The target is Stringent starvation protein B from Campylobacterota.

Target sequence: MTMNLFQTAQYRTLMKEHIHKTIIYLFEQDQDFAIACETKHVTFDPELPAEIKETFNETVLFVISGYTFESAKINDEYFIFEAGFGSENFGSAVHVPLLAIKQIFVGEHPIVINLAESAIVPKQADKAKNSKAKNSMEALLNNPENKKLLKKKQ

Starting minibinder: RRRRRPNERFYTISFRFNPDDEDEDEDGDSRVVISVAYDVDEDELDEEEVERRLERLRRLARRVARSMRR

Here is the predicted structure of the unmutated complex.
């Protein structure tokens, strides 16, 4: 039996951390980017009107710039941003699971490629809590909005 | 200090590609469709700016479509 390198829990943990840290870096550099996501795992709060939701295919590319960039947050499991959709400017918070992000682009350059399946974690996903706490702390320390909260160290 | 703009809207557009063909034609059997969601500031765009932006988005979507296939 040959282990698929990209379907192990270790690879998924590694890739989730990589995606998380890369996005934090892009925010620190004030750099716009785009993410290619598996649509079926993206959720909207509130849900989008059906006519807008039907415009999405299996893959959606979100361009993170402007207000969408300024409103974005990230935690151990989700990249979250706010956007107004369609001609009615229907407001929704978009929740993207980190492993549903298949590629991250700066300009036309793919700087992250995620080969993991974004389905549920393999059975025995027992280390998730440690990774979550660590990633959350990293995000808090590096998020410009949280700088005043934690430390003024330059 | 990115500015907040209450009139920004997030539009979705779909680009259709045949991954074996560099053209964006609609040969009746488009095999890859990429939906692109992006911000629009309706107060500032004119027709030429919209066209340029759509062209850039199409190029990006084409790169995504190429990476999904082979």
């Amino acid at each position: 039996m040959t282990m698929n390198l990209f379907q192990t829990a270790q690879y998924r943990t590694l890739m989730k951390e990589h995606i998380h840290k890369t996005i934090i870096y892009l925010f620190e550099q004030d750099q716009d980017f785009a993410i290619a996501c598996e649509t079926k795992h993206v959720t909207f709060d509130p849900e989008l009107p059906a006519e807008i939701k039907e415009t999405f295919n299996e893959t959606v590319l979100f361009v993170i710039s402007g207000y969408t960039f300024e409103s974005a947050k990230i935690n151990d499991e989700y990249f979250i941003f706010e956007a107004g959709f369609g001609s009615e400017n229907f407001g929704s918070a978009v929740h993207v699971p980190l492993l549903a992000i298949k590629q991250i682009f700066v300009g036309e350059h793919p700087i992250v490629i995620n080969l993991a399946e974004s389905a549920i974690v393999p059975k025995q996903a027992d280390k998730a809590k440690n990774s979550k706490a660590k990633n959350s702390m990293e995000a808090l320390l590096n998020n410009p909005e949280n700088k005043k909260l934690l430390k003024k160290k330059q | 200090r990115r500015r907040r703009r209450p009139n920004e809207r997030f539009y979705t557009i779909s680009f259709r590609f045949n991954p074996d063909d560099e053209d964006e034609d609609e040969d009746g059997d488009s095999r890859v469709v990429i939906s692109v969601a992006y911000d629009v500031d309706e107060d500032e765009l004119d027709e030429e700016e919209v066209e340029r932006r759509l062209e850039r988005l199409r190029r990006l979507a084409r790169r995504v479509a190429r990476s999904m296939r082979r």

All structures and effects on binding here are computed predictions, plausible but not measured.

Q: I need a binder at least as good as the starting design. Does R4H/S67F clear that bar?

A: Yes, it is predicted to match it. On the binder's helix, Phe67 trades serine's hydrogen bond to target Gln103 for packing against Gln103, Pro110 and Ile113, perhaps an even exchange. Loop residue 4 only grazes the target either way. The starting design remains the running best.

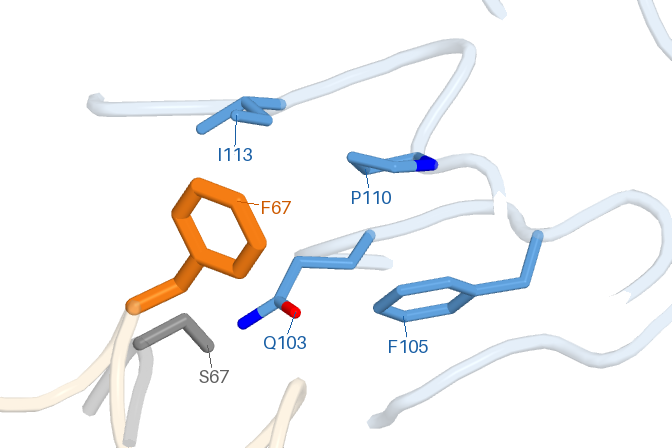
S67F near target Gln103, Pro110 and Ile113, with the old side chain gray, the new one orange and target residues blue. In every panel, a dashed line is a polar contact in that particular model; the description keeps to bonds found in a majority of the models.

Q: How does V36N/R63F rate as a modification?

A: Harmful, the prediction says. Binder Val36, on the second strand, lay against target Leu61, and helix residue Arg63 formed a salt bridge with target Glu108. The variant cannot be placed reliably. Polar asparagine may suit Leu61 poorly, but neither substitution can be singled out.

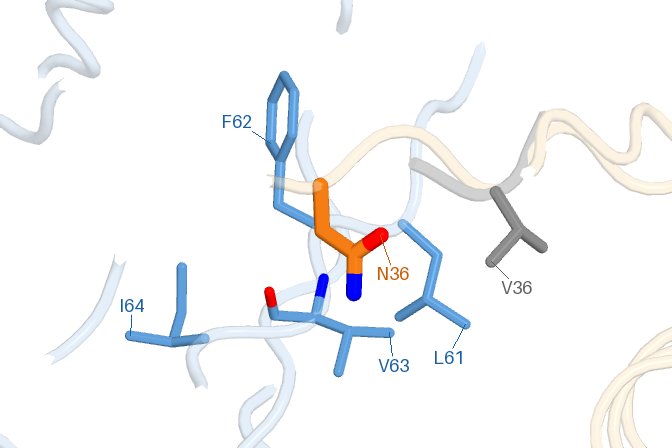
V36N laid onto the earlier pose, near target Leu61, Phe62 and Val63.

Q: Does L60F leave affinity intact?

A: No, predicted affinity drops. Binder Leu60 reaches from the helix to target Leu61 and Phe105. Phenylalanine yields no dependable pose, suggesting that a rigid ring fits this hydrophobic patch less well.

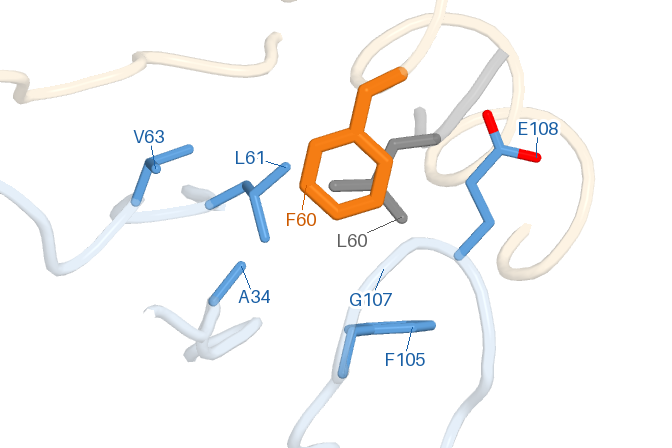
L60F near target Leu61, Val63 and Phe105.

Q: If you tried I34H, what would you anticipate?

A: A decline in predicted binding. Binder Ile34, on the second strand, rests against target Thr59. The variant's placement is uncertain; histidine may sacrifice both that packing and isoleucine's preference for strands.

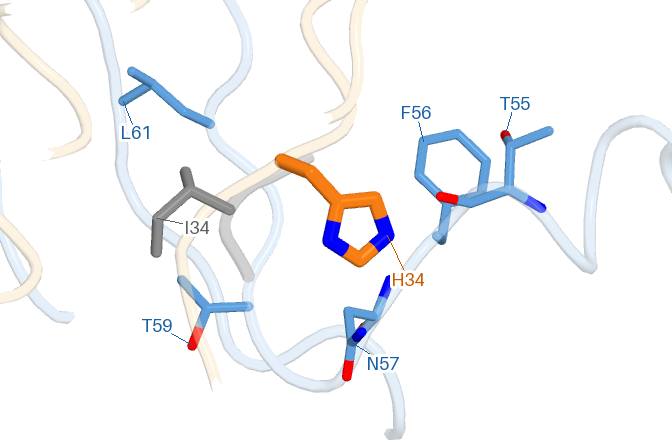
I34H laid onto the earlier pose, near target Asn57, Thr59 and Leu61.

Q: I'm deciding whether to order F10I/S35T/R63L. Does it bind better or worse than the running best?

A: Better, as modelled. On the binder's first strand, Ile10 gives up phenylalanine's packing against target Phe62, Phe81, Ala83 and Gly84, keeps Phe85, meets Thr68 and extends its backbone pairing from Gly84 to Gly86. Binder Thr35 preserves the second strand's pairing and adds a hydrogen bond to target Asn57. Binder Leu63 swaps the salt bridge for packing against target Phe105 and Glu108. Strand-favouring side chains and nonpolar packing may both help. All three substitutions are carried forward.

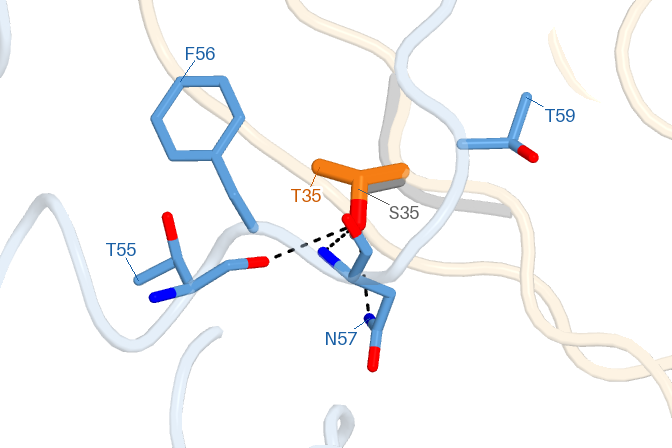
S35T near target Thr55, Phe56 and Asn57, with the old binder laid onto the new pose.

Q: Does R2L/L60Y favour or disfavour binding?

A: It is predicted to disfavour it. Binder residue 2 has no lasting contact either way. Tyr60 gains a hydrogen bond to the backbone of target Gly107 but loses leucine's contact with Phe105, which may matter more.

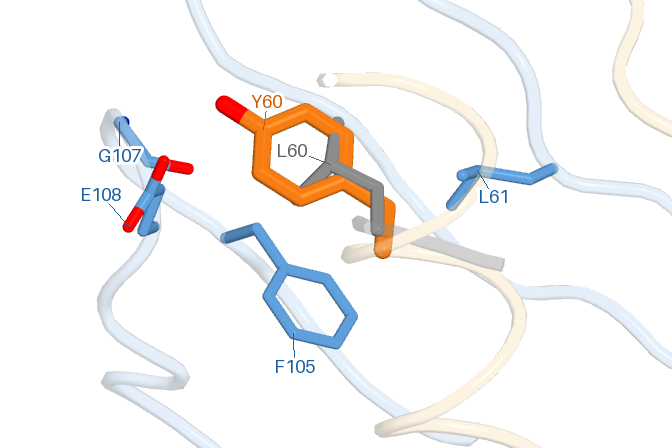
L60Y among target Leu61, Phe105, Gly107 and Glu108.

Q: Is R3V/E47L at least as good as the running best?

A: Yes, the two are predicted to be about level. Binder Arg3, in a loop, and Glu47, on the helix, had no steady partners. Val3 merely brushes target Tyr67 and Leu47 stays unengaged. Binder Arg4 gains packing against target Ala83 and Gly84 without evident benefit. Neither substitution is kept.

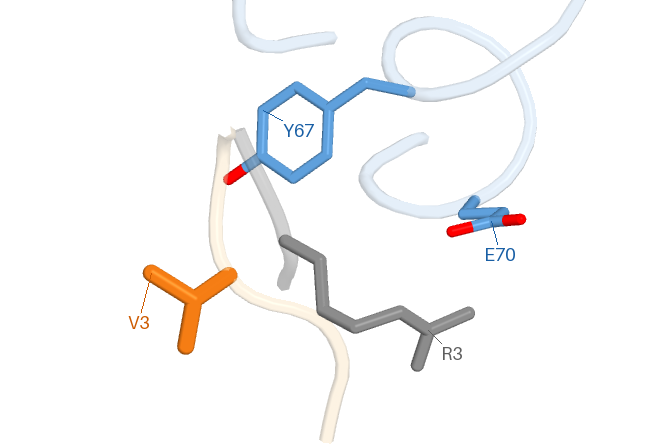
R3V near target Tyr67 and Glu70.

Q: How would you rate R4T/I13F/A37E?

A: Most likely harmful to modelled binding. Binder Ala37 paired with the backbone of target Leu61 and Val63 and touched Phe62. Glu37 instead engages target Gly66, Tyr67 and Thr68 in a shifted pose, and the first strand loses contacts with target Gly84, Phe85 and Ser87. Binder Thr4 and Phe13 make no steady contact, so a charge at a hydrophobic site is the likely, though unisolated, cause.

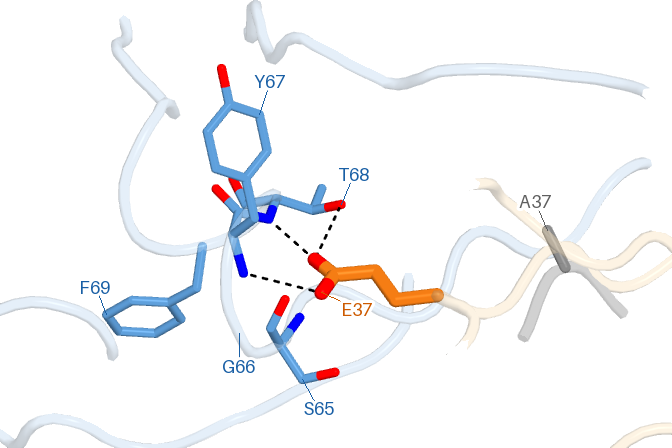
A37E near target Gly66, Tyr67 and Thr68, with the old binder laid onto the new pose.

Q: Does V64I preserve affinity?

A: No, computed affinity falls. This helix position meets target Ala36, Leu61 and Phe105 with either residue, while binder Ser14 loses its hydrogen bond to target Thr55. The local contacts do not explain the decline.

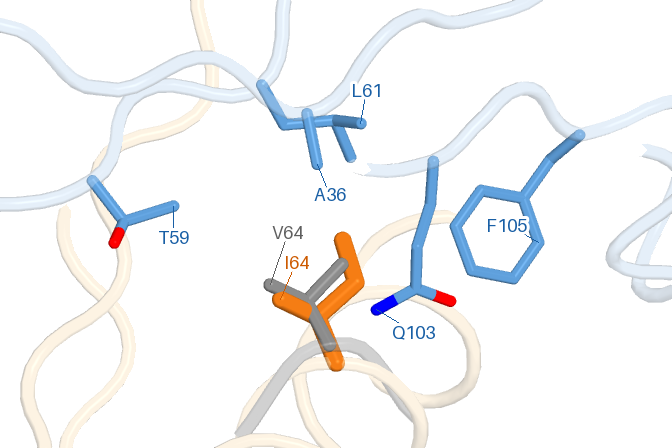
V64I near target Ala36, Leu61 and Phe105.

Q: What would you expect from A37M?

A: A predicted decline. Binder Met37 keeps the backbone pairing and reaches beyond target Phe62 to Phe81, Ala83 and Phe85. But the pose moves, and binder Arg9 and Ile10 lose contacts with target Ser87, Gly84 and Phe85. Glutamate here came with the same losses, suggesting that size matters even without charge.

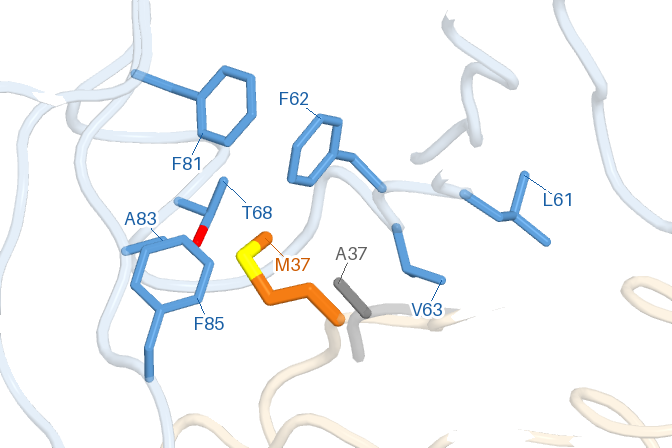
A37M among target Phe62, Phe81, Ala83 and Phe85.

Q: Before I order S14H, does it bind better or worse than the running best?

A: Worse, by prediction. Binder Ser14, on the first strand, hydrogen-bonded to target Asn57 and the Thr55 backbone. Histidine keeps the latter bond and leans on Thr55, but the strand loses its contacts with target Gly86, and binder Thr12 its bond to Thr55. The ring may nudge the strand out of place.

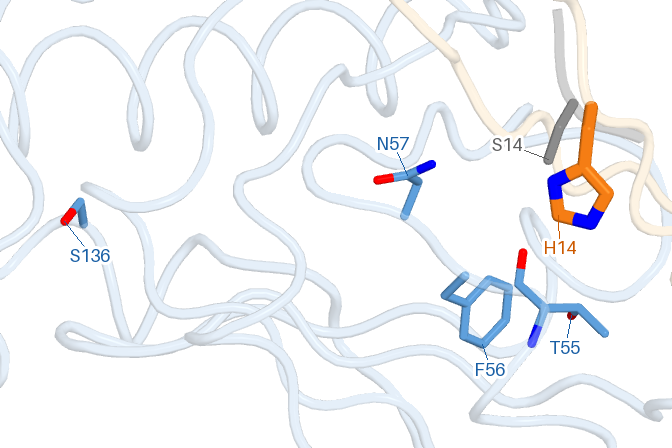
S14H near target Thr55, Phe56 and Asn57.

Q: Is binding favoured or disfavoured by R2P/A61M?

A: Strongly disfavoured, as computed. Binder Arg2 had no steady partner and helix residue Ala61 only grazed target Leu61, so the contacts explain little. No reliable pose emerges; methionine might crowd the binder's own fold, though proline could contribute.

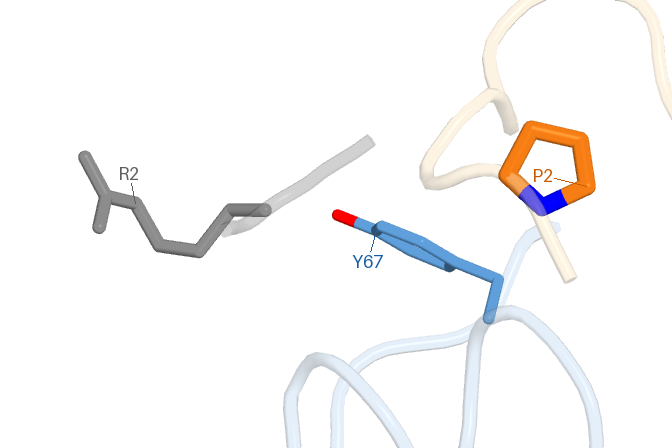
R2P laid onto the earlier pose, near target Tyr67.

Q: I need to at least match the running best. Does L57P/L60Y manage that?

A: No, it is predicted to fall far short. Binder Leu57 lightly touched target Val63, while Leu60 lay against target Leu61, Phe105 and Glu108. The variant has no trustworthy pose. Proline probably disrupts the helix, on top of a tyrosine already seen in a poorer design.

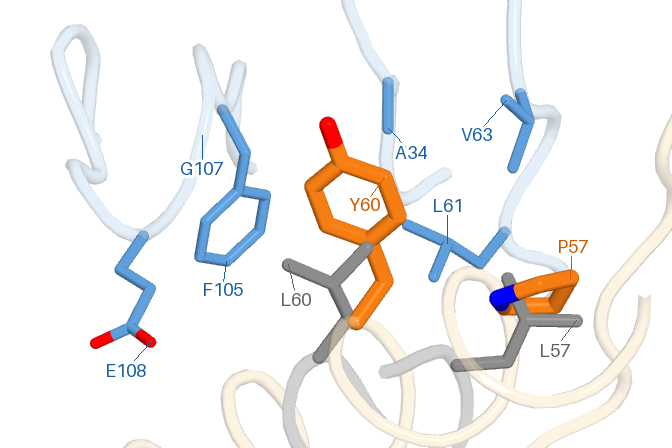
L57P/L60Y near target Leu61, Val63 and Phe105.

Q: How does L60F rate now that the binder carries F10I/S35T/R63L?

A: Very harmful, according to the prediction. Leucine's packing against target Leu61, Phe105 and Glu108 gives way to an uncertain placement. Every design with an aromatic residue here has fared worse, which points to limited room.

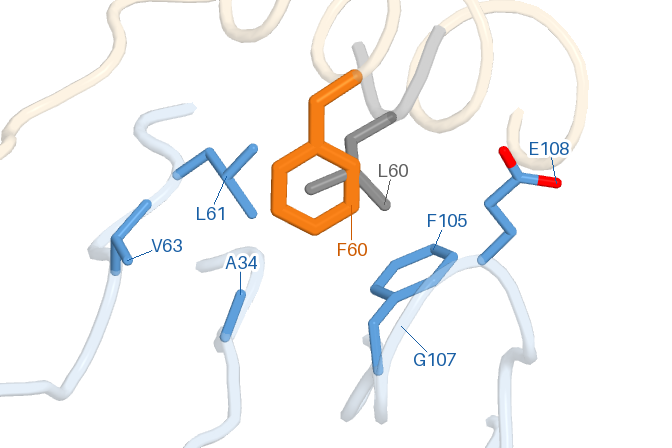
L60F near target Leu61, Phe105 and Glu108.

Q: Does S14N leave affinity unchanged?

A: No, predicted affinity actually increases. Binder Asn14 retains the hydrogen bond to the backbone of target Thr55 and drops the one to Asn57, so no added contact explains the gain. Its amide may offer better geometry than serine without histidine's bulk. S14N joins the running best.

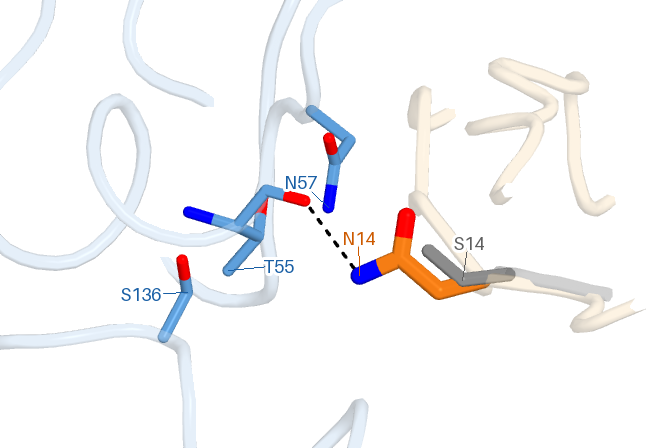
S14N near target Thr55, Asn57 and Ser136.

Q: If you tried P6Q/R9T, what would happen to binding?

A: Essentially no change is predicted. Binder loop residue 6 loses only a glancing contact with target Asn89. On the first strand, Thr9 replaces arginine's contacts at target Ser87 and Asn89 with hydrogen bonds to Gly84, Gly86 and Asn89, apparently a fair trade. The running best stands.

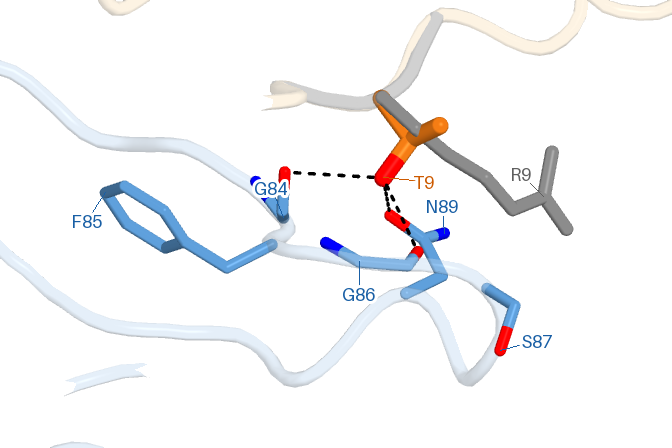
R9T near target Gly84, Gly86, Ser87 and Asn89.

Q: I'm considering Y38F/D39E. Does it bind better or worse than the running best?

A: Better; modelled binding improves. On the binder's second strand, Phe38 rests on target Val63 as tyrosine did. Asp39 hydrogen-bonded to target Ser65, whereas Glu39 lies against target Gly66 and Tyr67 and bonds to the backbone of Tyr67 and Thr68, plausibly thanks to its longer reach. As the pose shifts, binder Arg4 gains packing while Glu8 and Tyr11 lose contacts. Both substitutions are kept, their separate effects unknown.

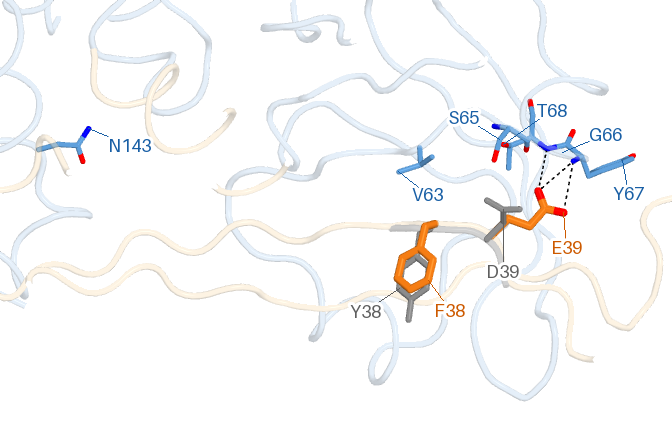
Y38F/D39E near target Val63, Ser65, Gly66, Tyr67 and Thr68.

Q: Does T12I favour or disfavour binding?

A: It favours predicted binding. Binder Ile12 loses threonine's hydrogen bond to target Thr55 but stays against Phe56, whose ring may prefer a nonpolar neighbour. The pose shifts, with the Ile12 backbone bonding to target Asn143 and Asn146, and binder Tyr11 meeting target Asn146 and Leu149. T12I is carried forward.

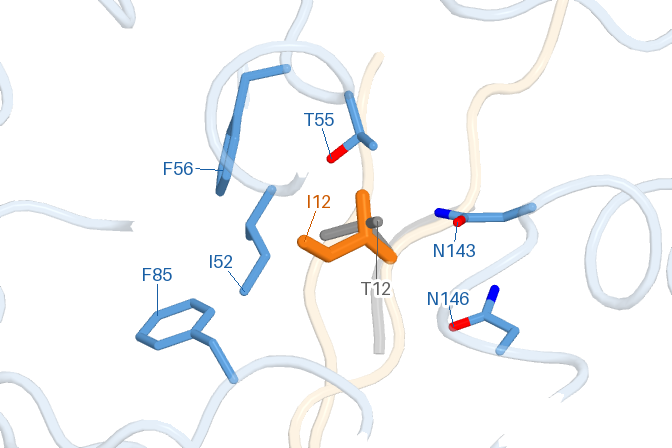
T12I near target Phe56, Asn143 and Asn146, with the old binder laid onto the new pose.

The best design overall carries F10I/T12I/S14N/S35T/Y38F/D39E/R63L. It is predicted to bind far better than the start, with a confidently modelled interface.

Final sequence: RRRRRPNERIYIINFRFNPDDEDEDEDGDSRVVITVAFEVDEDELDEEEVERRLERLRRLARLVARSMRR

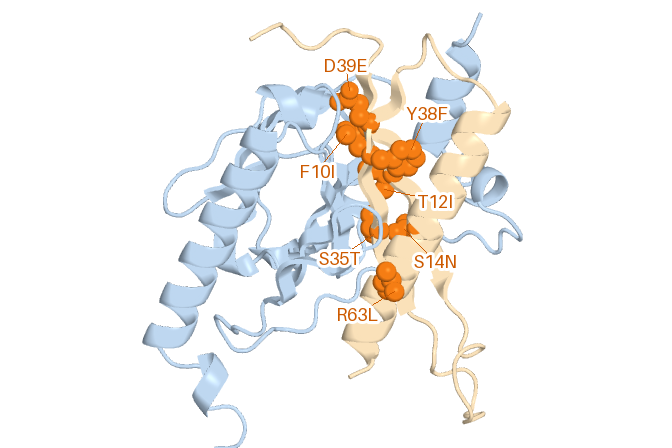
The final complex, with the target pale blue, the binder pale orange and side chains that differ from the start as orange spheres.

The predictions favour a binder that extends the target's sheet, with binder positions 35 and 37 pairing along the backbone of target Thr59, Leu61 and Val63. Threonine suits 35, and 37 does best as a small alanine. Nonpolar residues at 34, 36 and 38 cover the same target strand, while glutamate at 39 reaches the backbone of target Tyr67 and Thr68.

On the binder's first strand, the favoured design has isoleucines at 10 and 12 against target Phe85 and Phe56, and a compact, polar asparagine at 14 by target Thr55. Binder Tyr11 and Ile13 meet the target's helices between Ala139 and Leu150. From the binder's helix, aliphatic Leu60, Leu63 and Val64 cover the patch around target Leu61 and Phe105.

The predictions argue against extra bulk at several binder positions: aromatics at 60, isoleucine at 64, long side chains at 37, and histidine at 14 or 34. Asparagine at 36, proline at 57 and methionine at 61 are also suspect, though each was tried only alongside another substitution.